# Nanobody variants against a Vibrio DUF6795 protein

The target was a DUF6795 domain-containing protein from Vibrio, possibly a single domain of it. Its binding site lay mostly on strands, where valines and isoleucines sat among polar and charged residues, and extended into nearby loops.

Target sequence: MLSASYPISGIADIISLSPNPNKVAPAVSGQLFENQQPVPGATVVRTIITNRTIVEIVKTDKNGYFKFTPFHYDFPIQTKSSDTIRSMINITAEYGKNSKAIWSSEHAGSHYLPFMPPAMKDLSCDMNESVNLYEFSSGYQQILPTRVTSVCQLSRE

Starting nanobody: DVQLVESGGGLVQPGGSLRLSCAASGFTLSFNVTGWFRQAPGKEREFIGAISAYTGYAYYAVSEKGRFTISRDNSKNTLYLQMNSLRPEDTAVYYCAAVRGEYGTFDVDSIDYWGQGTLVTVSS

Modelled complex:
Amino acid sequence: MLSASYPISGIADIISLSPNPNKVAPAVSGQLFENQQPVPGATVVRTIITNRTIVEIVKTDKNGYFKFTPFHYDFPIQTKSSDTIRSMINITAEYGKNSKAIWSSEHAGSHYLPFMPPAMKDLSCDMNESVNLYEFSSGYQQILPTRVTSVCQLSRE
Amino acid sequence: DVQLVESGGGLVQPGGSLRLSCAASGFTLSFNVTGWFRQAPGKEREFIGAISAYTGYAYYAVSEKGRFTISRDNSKNTLYLQMNSLRPEDTAVYYCAAVRGEYGTFDVDSIDYWGQGTLVTVSS
Repeated sequence: MLSASYPISGIADIISLSPNPNKVAPAVSGQLFENQQPVPGATVVRTIITNRTIVEIVKTDKNGYFKFTPFHYDFPIQTKSSDTIRSMINITAEYGKNSKAIWSSEHAGSHYLPFMPPAMKDLSCDMNESVNLYEFSSGYQQILPTRVTSVCQLSRE
Repeated sequence: DVQLVESGGGLVQPGGSLRLSCAASGFTLSFNVTGWFRQAPGKEREFIGAISAYTGYAYYAVSEKGRFTISRDNSKNTLYLQMNSLRPEDTAVYYCAAVRGEYGTFDVDSIDYWGQGTLVTVSS
């Protein structure tokens, strides 16, 4: 469906002639727990993988909250091969010897998917819970669901 | 006054192993985010991996996963890169890098301190 569609001609011509920022990861916010107790001072790391790898490191505050701002490149991402680019977003939490996936996903293209901003907002993550597999609609028709691995309680809506 | 000095580069055969060292002075590695980049001839400097402050958990570029290991010896204030199963495409100048502080962005455009680099040549 998407591969064959032609945009409105005037808009398509304008879009095809200008570079667009690549918004590769959305804002993230959440709260980290261990046995239902907030975890202050824990390291939380977001790794964004496209044709380039970015590692962002933050710490939870006194109440266990963490956040990441959106990340984008100012110019289109170039691929080194003829293959379609794939992107990964991985968020992990460290505390002592524990390390858990807050979010792990992979998708086609460089731009984050429409479901991601709401799904990455107000995460509630307990380090003692099991990591689960979630499936989300990509937000585009005819694209397979995106799988997300997370210890957090994710909304599928 | 901050110095990062890489060593251990050289010529190695394909399939071989090499361990690089980065000695730091004027700068405590374990208080900061540190790691490795490399630059092959005619290419941009690319991320290999980073190690978090204090806890020392390492994060790697996907292409290097399973072959390279970053470690840190706090008593010697030295960062290491163990490289196994080397290939000719691993030929590059390898750089130690650091971001001041225990959090921040480890990306080529955000690095606060660079070493001068050590050359690794993997001959085919």

All structures and binding outcomes here were computed, not measured in a laboratory. Numbering runs sequentially along each chain and follows no antibody scheme. Each design was made from the incumbent, the best design up to that point, and compared with it.

## CDR3 and the target's strand

Design 1 changed E to D at position 102 and G to M at position 104, both in CDR3. Carrying these mutations, the nanobody was predicted to be a far weaker binder than the start. Binder E102 had formed a salt bridge with target K59, and G104 a backbone hydrogen bond with target I57, but the variant could not be placed reliably. The shorter acid or the added bulk near the strand could have been responsible, and neither was kept.

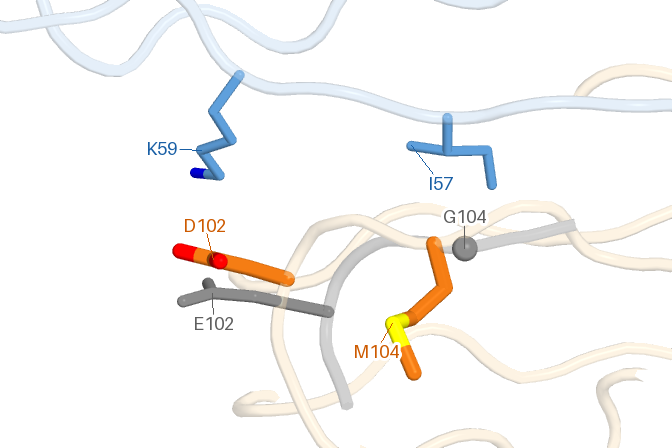
E to D at position 102 and G to M at position 104, with old side chains gray, new ones orange, and target I57 and K59 blue. Dashes in these pictures mark polar contacts in a single prediction; only those that persist from model to model count as bonds in the text.

In design 2, T to Y at position 105 rendered the nanobody far less potent at binding in the prediction, and was dropped. Binder T105 had rested against target E56, between the CDR3 residues that paired with the target's backbone. No dependable complex emerged with tyrosine, whose ring may have been too large for so close an approach.

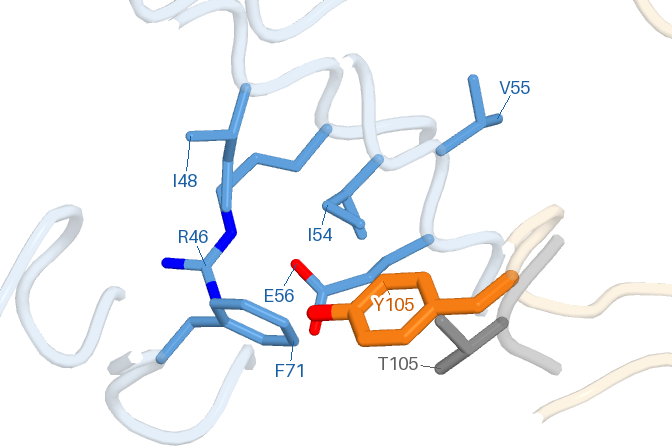
T to Y at position 105, laid onto the earlier pose, with target I54, V55, E56 and F71.

## Side chains of CDR2 and CDR3

Design 3, with Y to F at position 59 in CDR2, was predicted to bind worse and was set aside. The ring still lay against target V45, but without its hydroxyl it could not hydrogen-bond to target E94. Binder S52 and T55 also lost their bonds to E94, and E102 its packing on target K59. The hydroxyl seemed to support a wider polar network around E94.

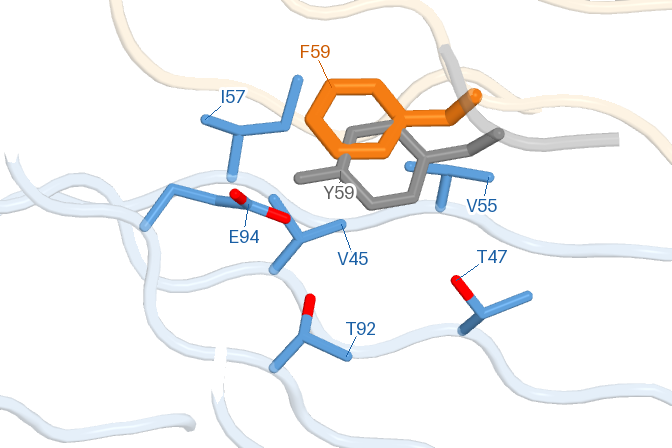
Y to F at position 59, with target V45, T92 and E94.

Carrying G to Q at position 104, design 4 was expected to be a far weaker binder than the incumbent, which remained the start. Glycine's backbone bond to target I57 gave way to an uncertain binding mode. Glutamine has the same backbone bonding groups, so the likely problem was its bulk or its narrower range of backbone angles.

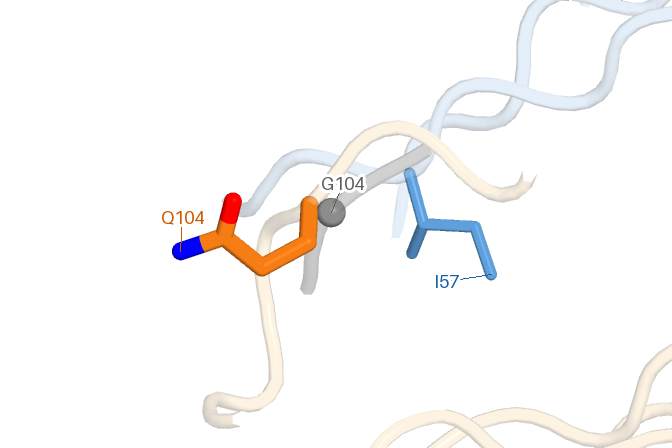
G to Q at position 104, with target I57.

In design 5, Y to F at position 57 made the nanobody more potent at binding, as modelled, and it became the incumbent. The CDR2 tyrosine had packed against target E94 and S99, while phenylalanine touched E94 alone. The contacts did not explain the gain, though shedding a hydroxyl with no bonding partner on the target may have lowered the cost of displacing water.

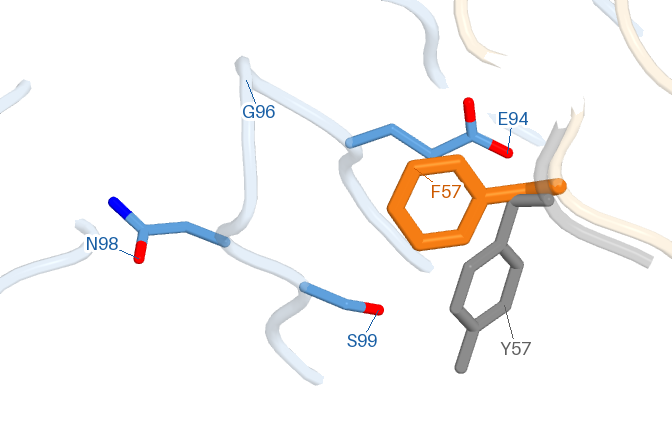
Y to F at binder position 57, with target E94, G96, N98 and S99.

Design 6, with D to S at position 109, bound about equally in the prediction and was not adopted. Binder D109 had formed a salt bridge with target R52, whereas serine made no lasting contact. That bridge apparently added little, perhaps because binder D107 also paired with R52.

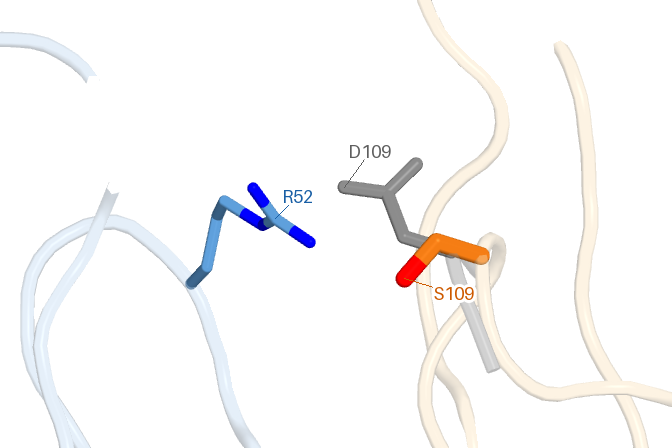
D to S at position 109, with target R52.

With Y to L at position 59, design 7 was computed to be a far weaker binder than the incumbent, so tyrosine stayed. Its ring had covered target V45 and V55 while its hydroxyl reached target E94. The leucine variant had no trustworthy placement, suggesting that hydrophobicity could not replace the ring's shape and polar tip.

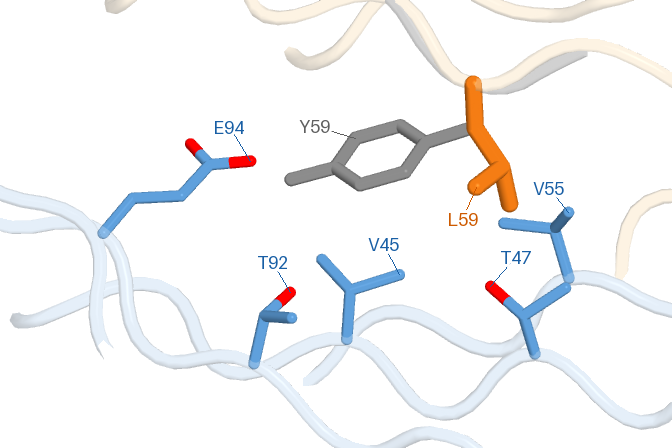
Y to L at position 59, laid onto the earlier pose, with target V45, V55 and E94.

## CDR1 and its neighbouring loops

In design 8, V to I at position 33 raised the predicted binding potency, and this became the incumbent, retaining F57. Both CDR1 side chains packed against target I57. Isoleucine's extra carbon plausibly filled this hydrophobic contact more snugly.

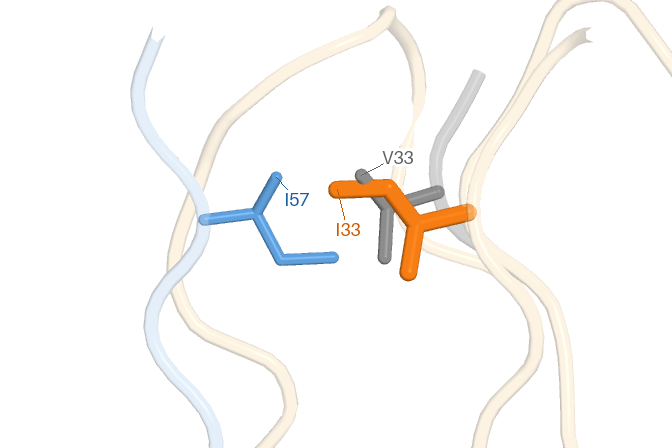
V to I at position 33, with target I57.

Design 9, with Y to P at position 59 and Y to G at position 103, was predicted to bind far worse and was discarded. Proline touched target V45 and V55, and binder F57 gained contact with V45, but binder positions 52, 55 and 59 lost their hydrogen bonds to target E94. Binder Y103 had lain against target V58 and K59, whereas glycine only grazed target I57. The salt bridge from binder E102 to K59 also disappeared. With both loops disturbed, neither mutation could be singled out.

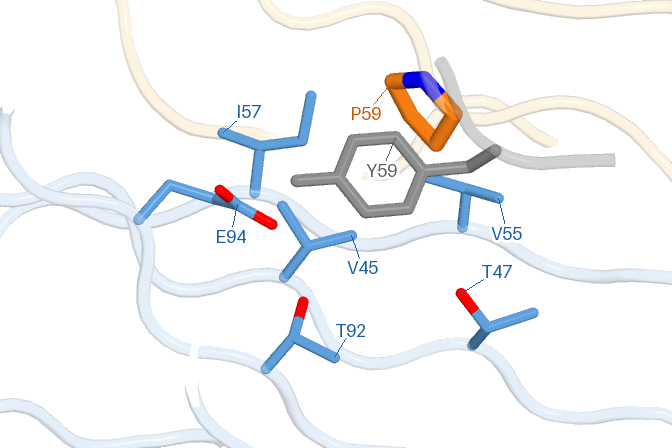
Y to P at position 59, with target V45, V55 and E94.

Carrying S to H at position 52 and D to T at position 107, design 10 was expected to be a far weaker binder and was not kept. Binder S52 had hydrogen-bonded to target E94, while D107 had paired with target R52 and touched I54. The variant settled into no convincing complex. Crowding by histidine, loss of the charge, or both could have accounted for this.

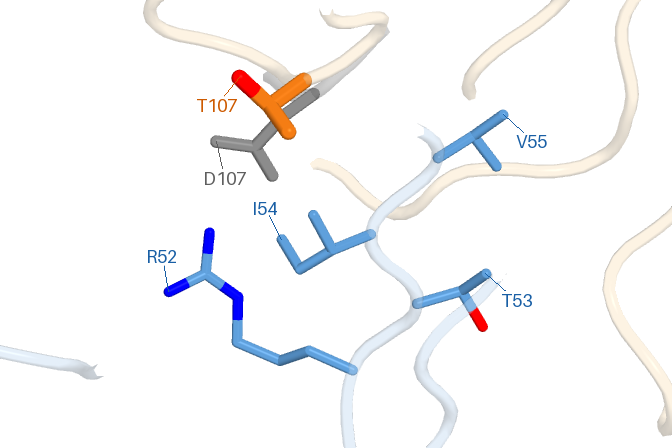
D to T at position 107, with target R52, T53, I54 and V55.

In design 11, G to Y at position 104 and T to H at position 105 left the modelled nanobody far less potent at binding, and the incumbent stood. The original residues had bonded to the backbone of target I57 and leaned on target E56, respectively. The variant's position was uncertain, consistent with the earlier losses from enlarging either residue alone.

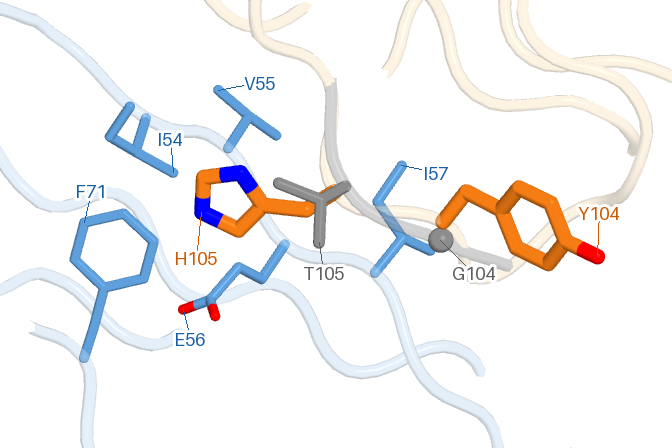
G to Y at position 104 and T to H at position 105, laid onto the earlier pose, with target V55, E56 and I57.

Design 12, with F to L at position 106 and D to F at position 107, bound far worse in the computation and was dropped. Leucine preserved the backbone bond to target V55 and also packed against it. Binder F107 kept contact with target I54 and reached F71, Y73 and F75. However, binder positions 107 and 109 lost their salt bridges to target R52, and binder S52 its bond to target E94. The wider aromatic contact and a new bridge from framework E44 to R52 apparently did not compensate, although neither mutation was tested alone.

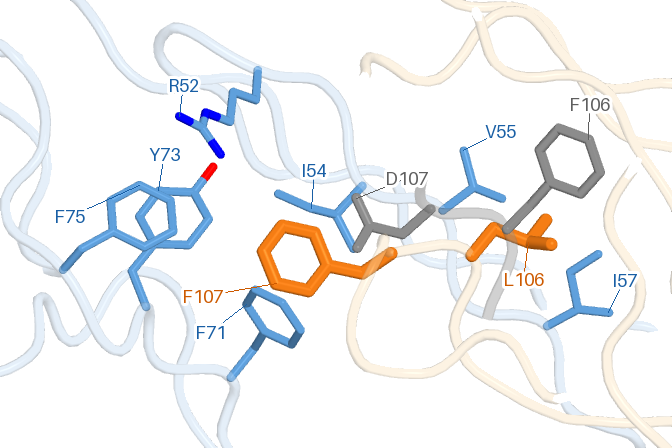
F to L at position 106 and D to F at position 107, with target R52, V55, F71, Y73 and F75.

## Along CDR2 and CDR3

Carrying F to I at position 57, design 13 was predicted to be much the same a binder as the incumbent, and phenylalanine stayed. Either side chain packed against target E94. Binder T55 and Y59 gained packing there, while E102 lost its packing on target K59. An aromatic ring did not seem essential at binder position 57.

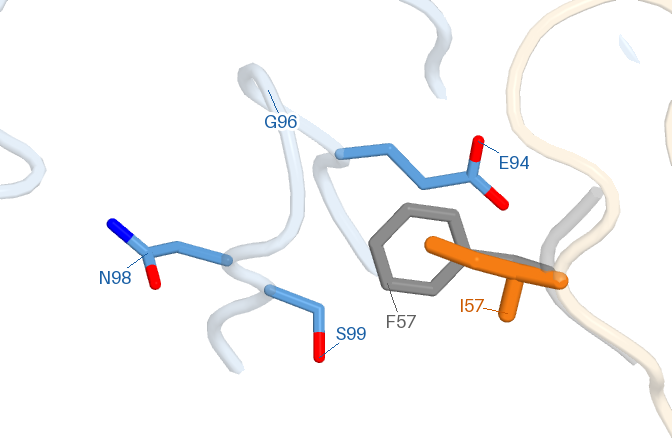
F to I at binder position 57, with target E94, G96, N98 and S99.

In design 14, V to I at position 108 left the expected binding potency about equal, and was not carried forward. Both residues merely brushed target R52, so the extra carbon probably had little surface to bury.

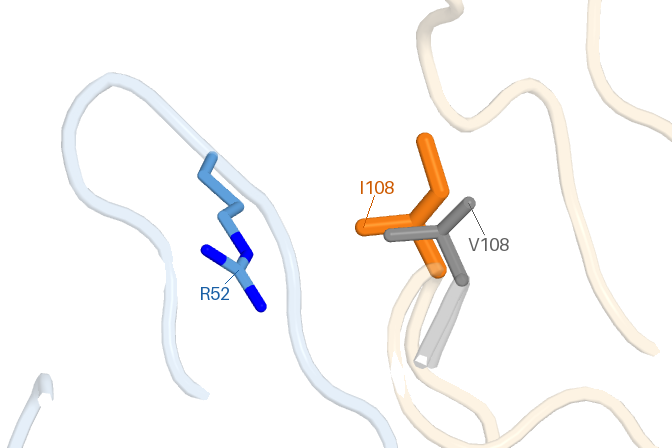
V to I at position 108, with target R52.

Design 15, with A to P at position 53 and Y to R at position 54, was predicted to bind better and became the incumbent. Neither original CDR2 residue had touched the target consistently. Proline now skimmed target I57, and arginine target T43. Binder T55 gained packing on target E94, while E102 lost both its packing and its salt bridge with target K59. These shifts did not clearly explain the gain. Proline may have stiffened the loop, but the credit belonged to the pair.

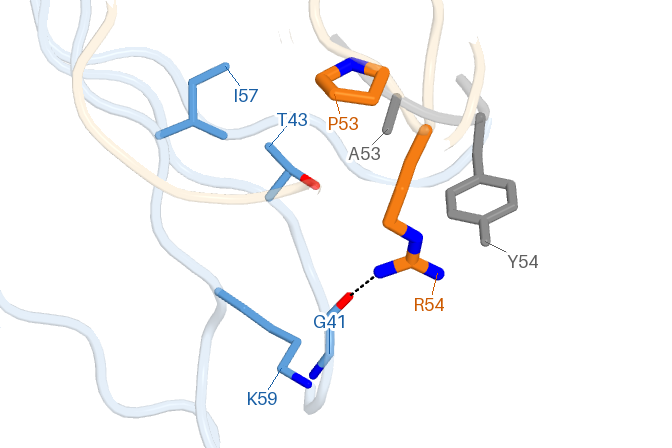
A to P at position 53 and Y to R at position 54, with target G41, T43, I57 and K59.

With G to W at position 104, design 16 was modelled as a far weaker binder than the incumbent and was rejected. The backbone bond to target I57 survived, but binder Y103 lost its packing on that residue, as did binder T55 on target E94. Bulk at position 104 seemed to disturb the surrounding fit even when the backbones still paired.

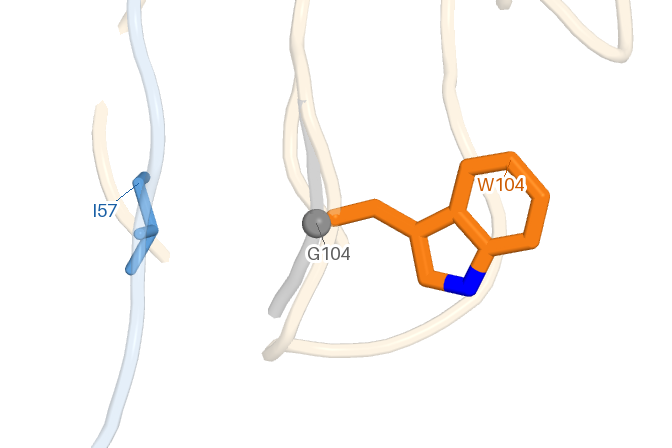
G to W at position 104, with target I57.

## The whole interface

Design 15 was the best overall and was predicted to bind far better than the start, with a confidently modelled interface. It carried the new residues I33, P53, R54 and F57.

Final nanobody: DVQLVESGGGLVQPGGSLRLSCAASGFTLSFNITGWFRQAPGKEREFIGAISPRTGFAYYAVSEKGRFTISRDNSKNTLYLQMNSLRPEDTAVYYCAAVRGEYGTFDVDSIDYWGQGTLVTVSS

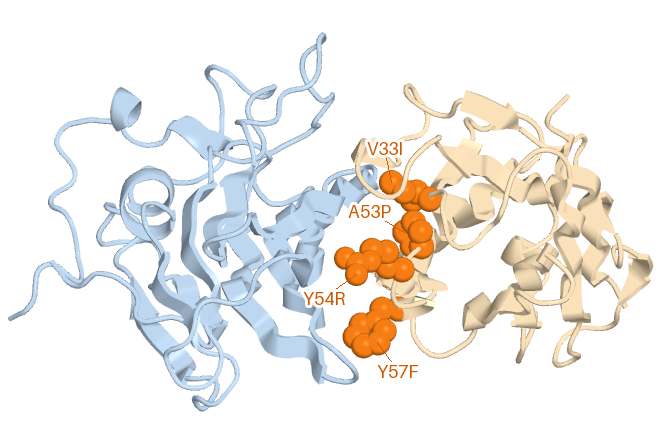
The final complex, with the target pale blue, the binder pale orange, and side chains that differ from the start as orange spheres.

The predictions favored a CDR3 lying close along the target's strand, with binder G104 and F106 bonding to the backbone of target I57 and V55. Position 104 did best as glycine, and position 105 preferred compact threonine to a ring. In CDR2, they favored the hydroxyls of S52, T55 and Y59 around target E94, with the clearest evidence for Y59. Aromatic Y103 and acidic D107 also looked worth keeping, although each was only changed alongside another residue.

Around this core, the predictions favored isoleucine at binder position 33, a nonpolar phenylalanine or isoleucine at 57, and P53 together with R54. Framework F47 and V62 added packing that went untested, while positions 108 and 109 tolerated the mutations tried. The changes to avoid were added bulk at binder positions 104 and 105, replacement of Y59, and probably loss of the acid at 107 facing target R52.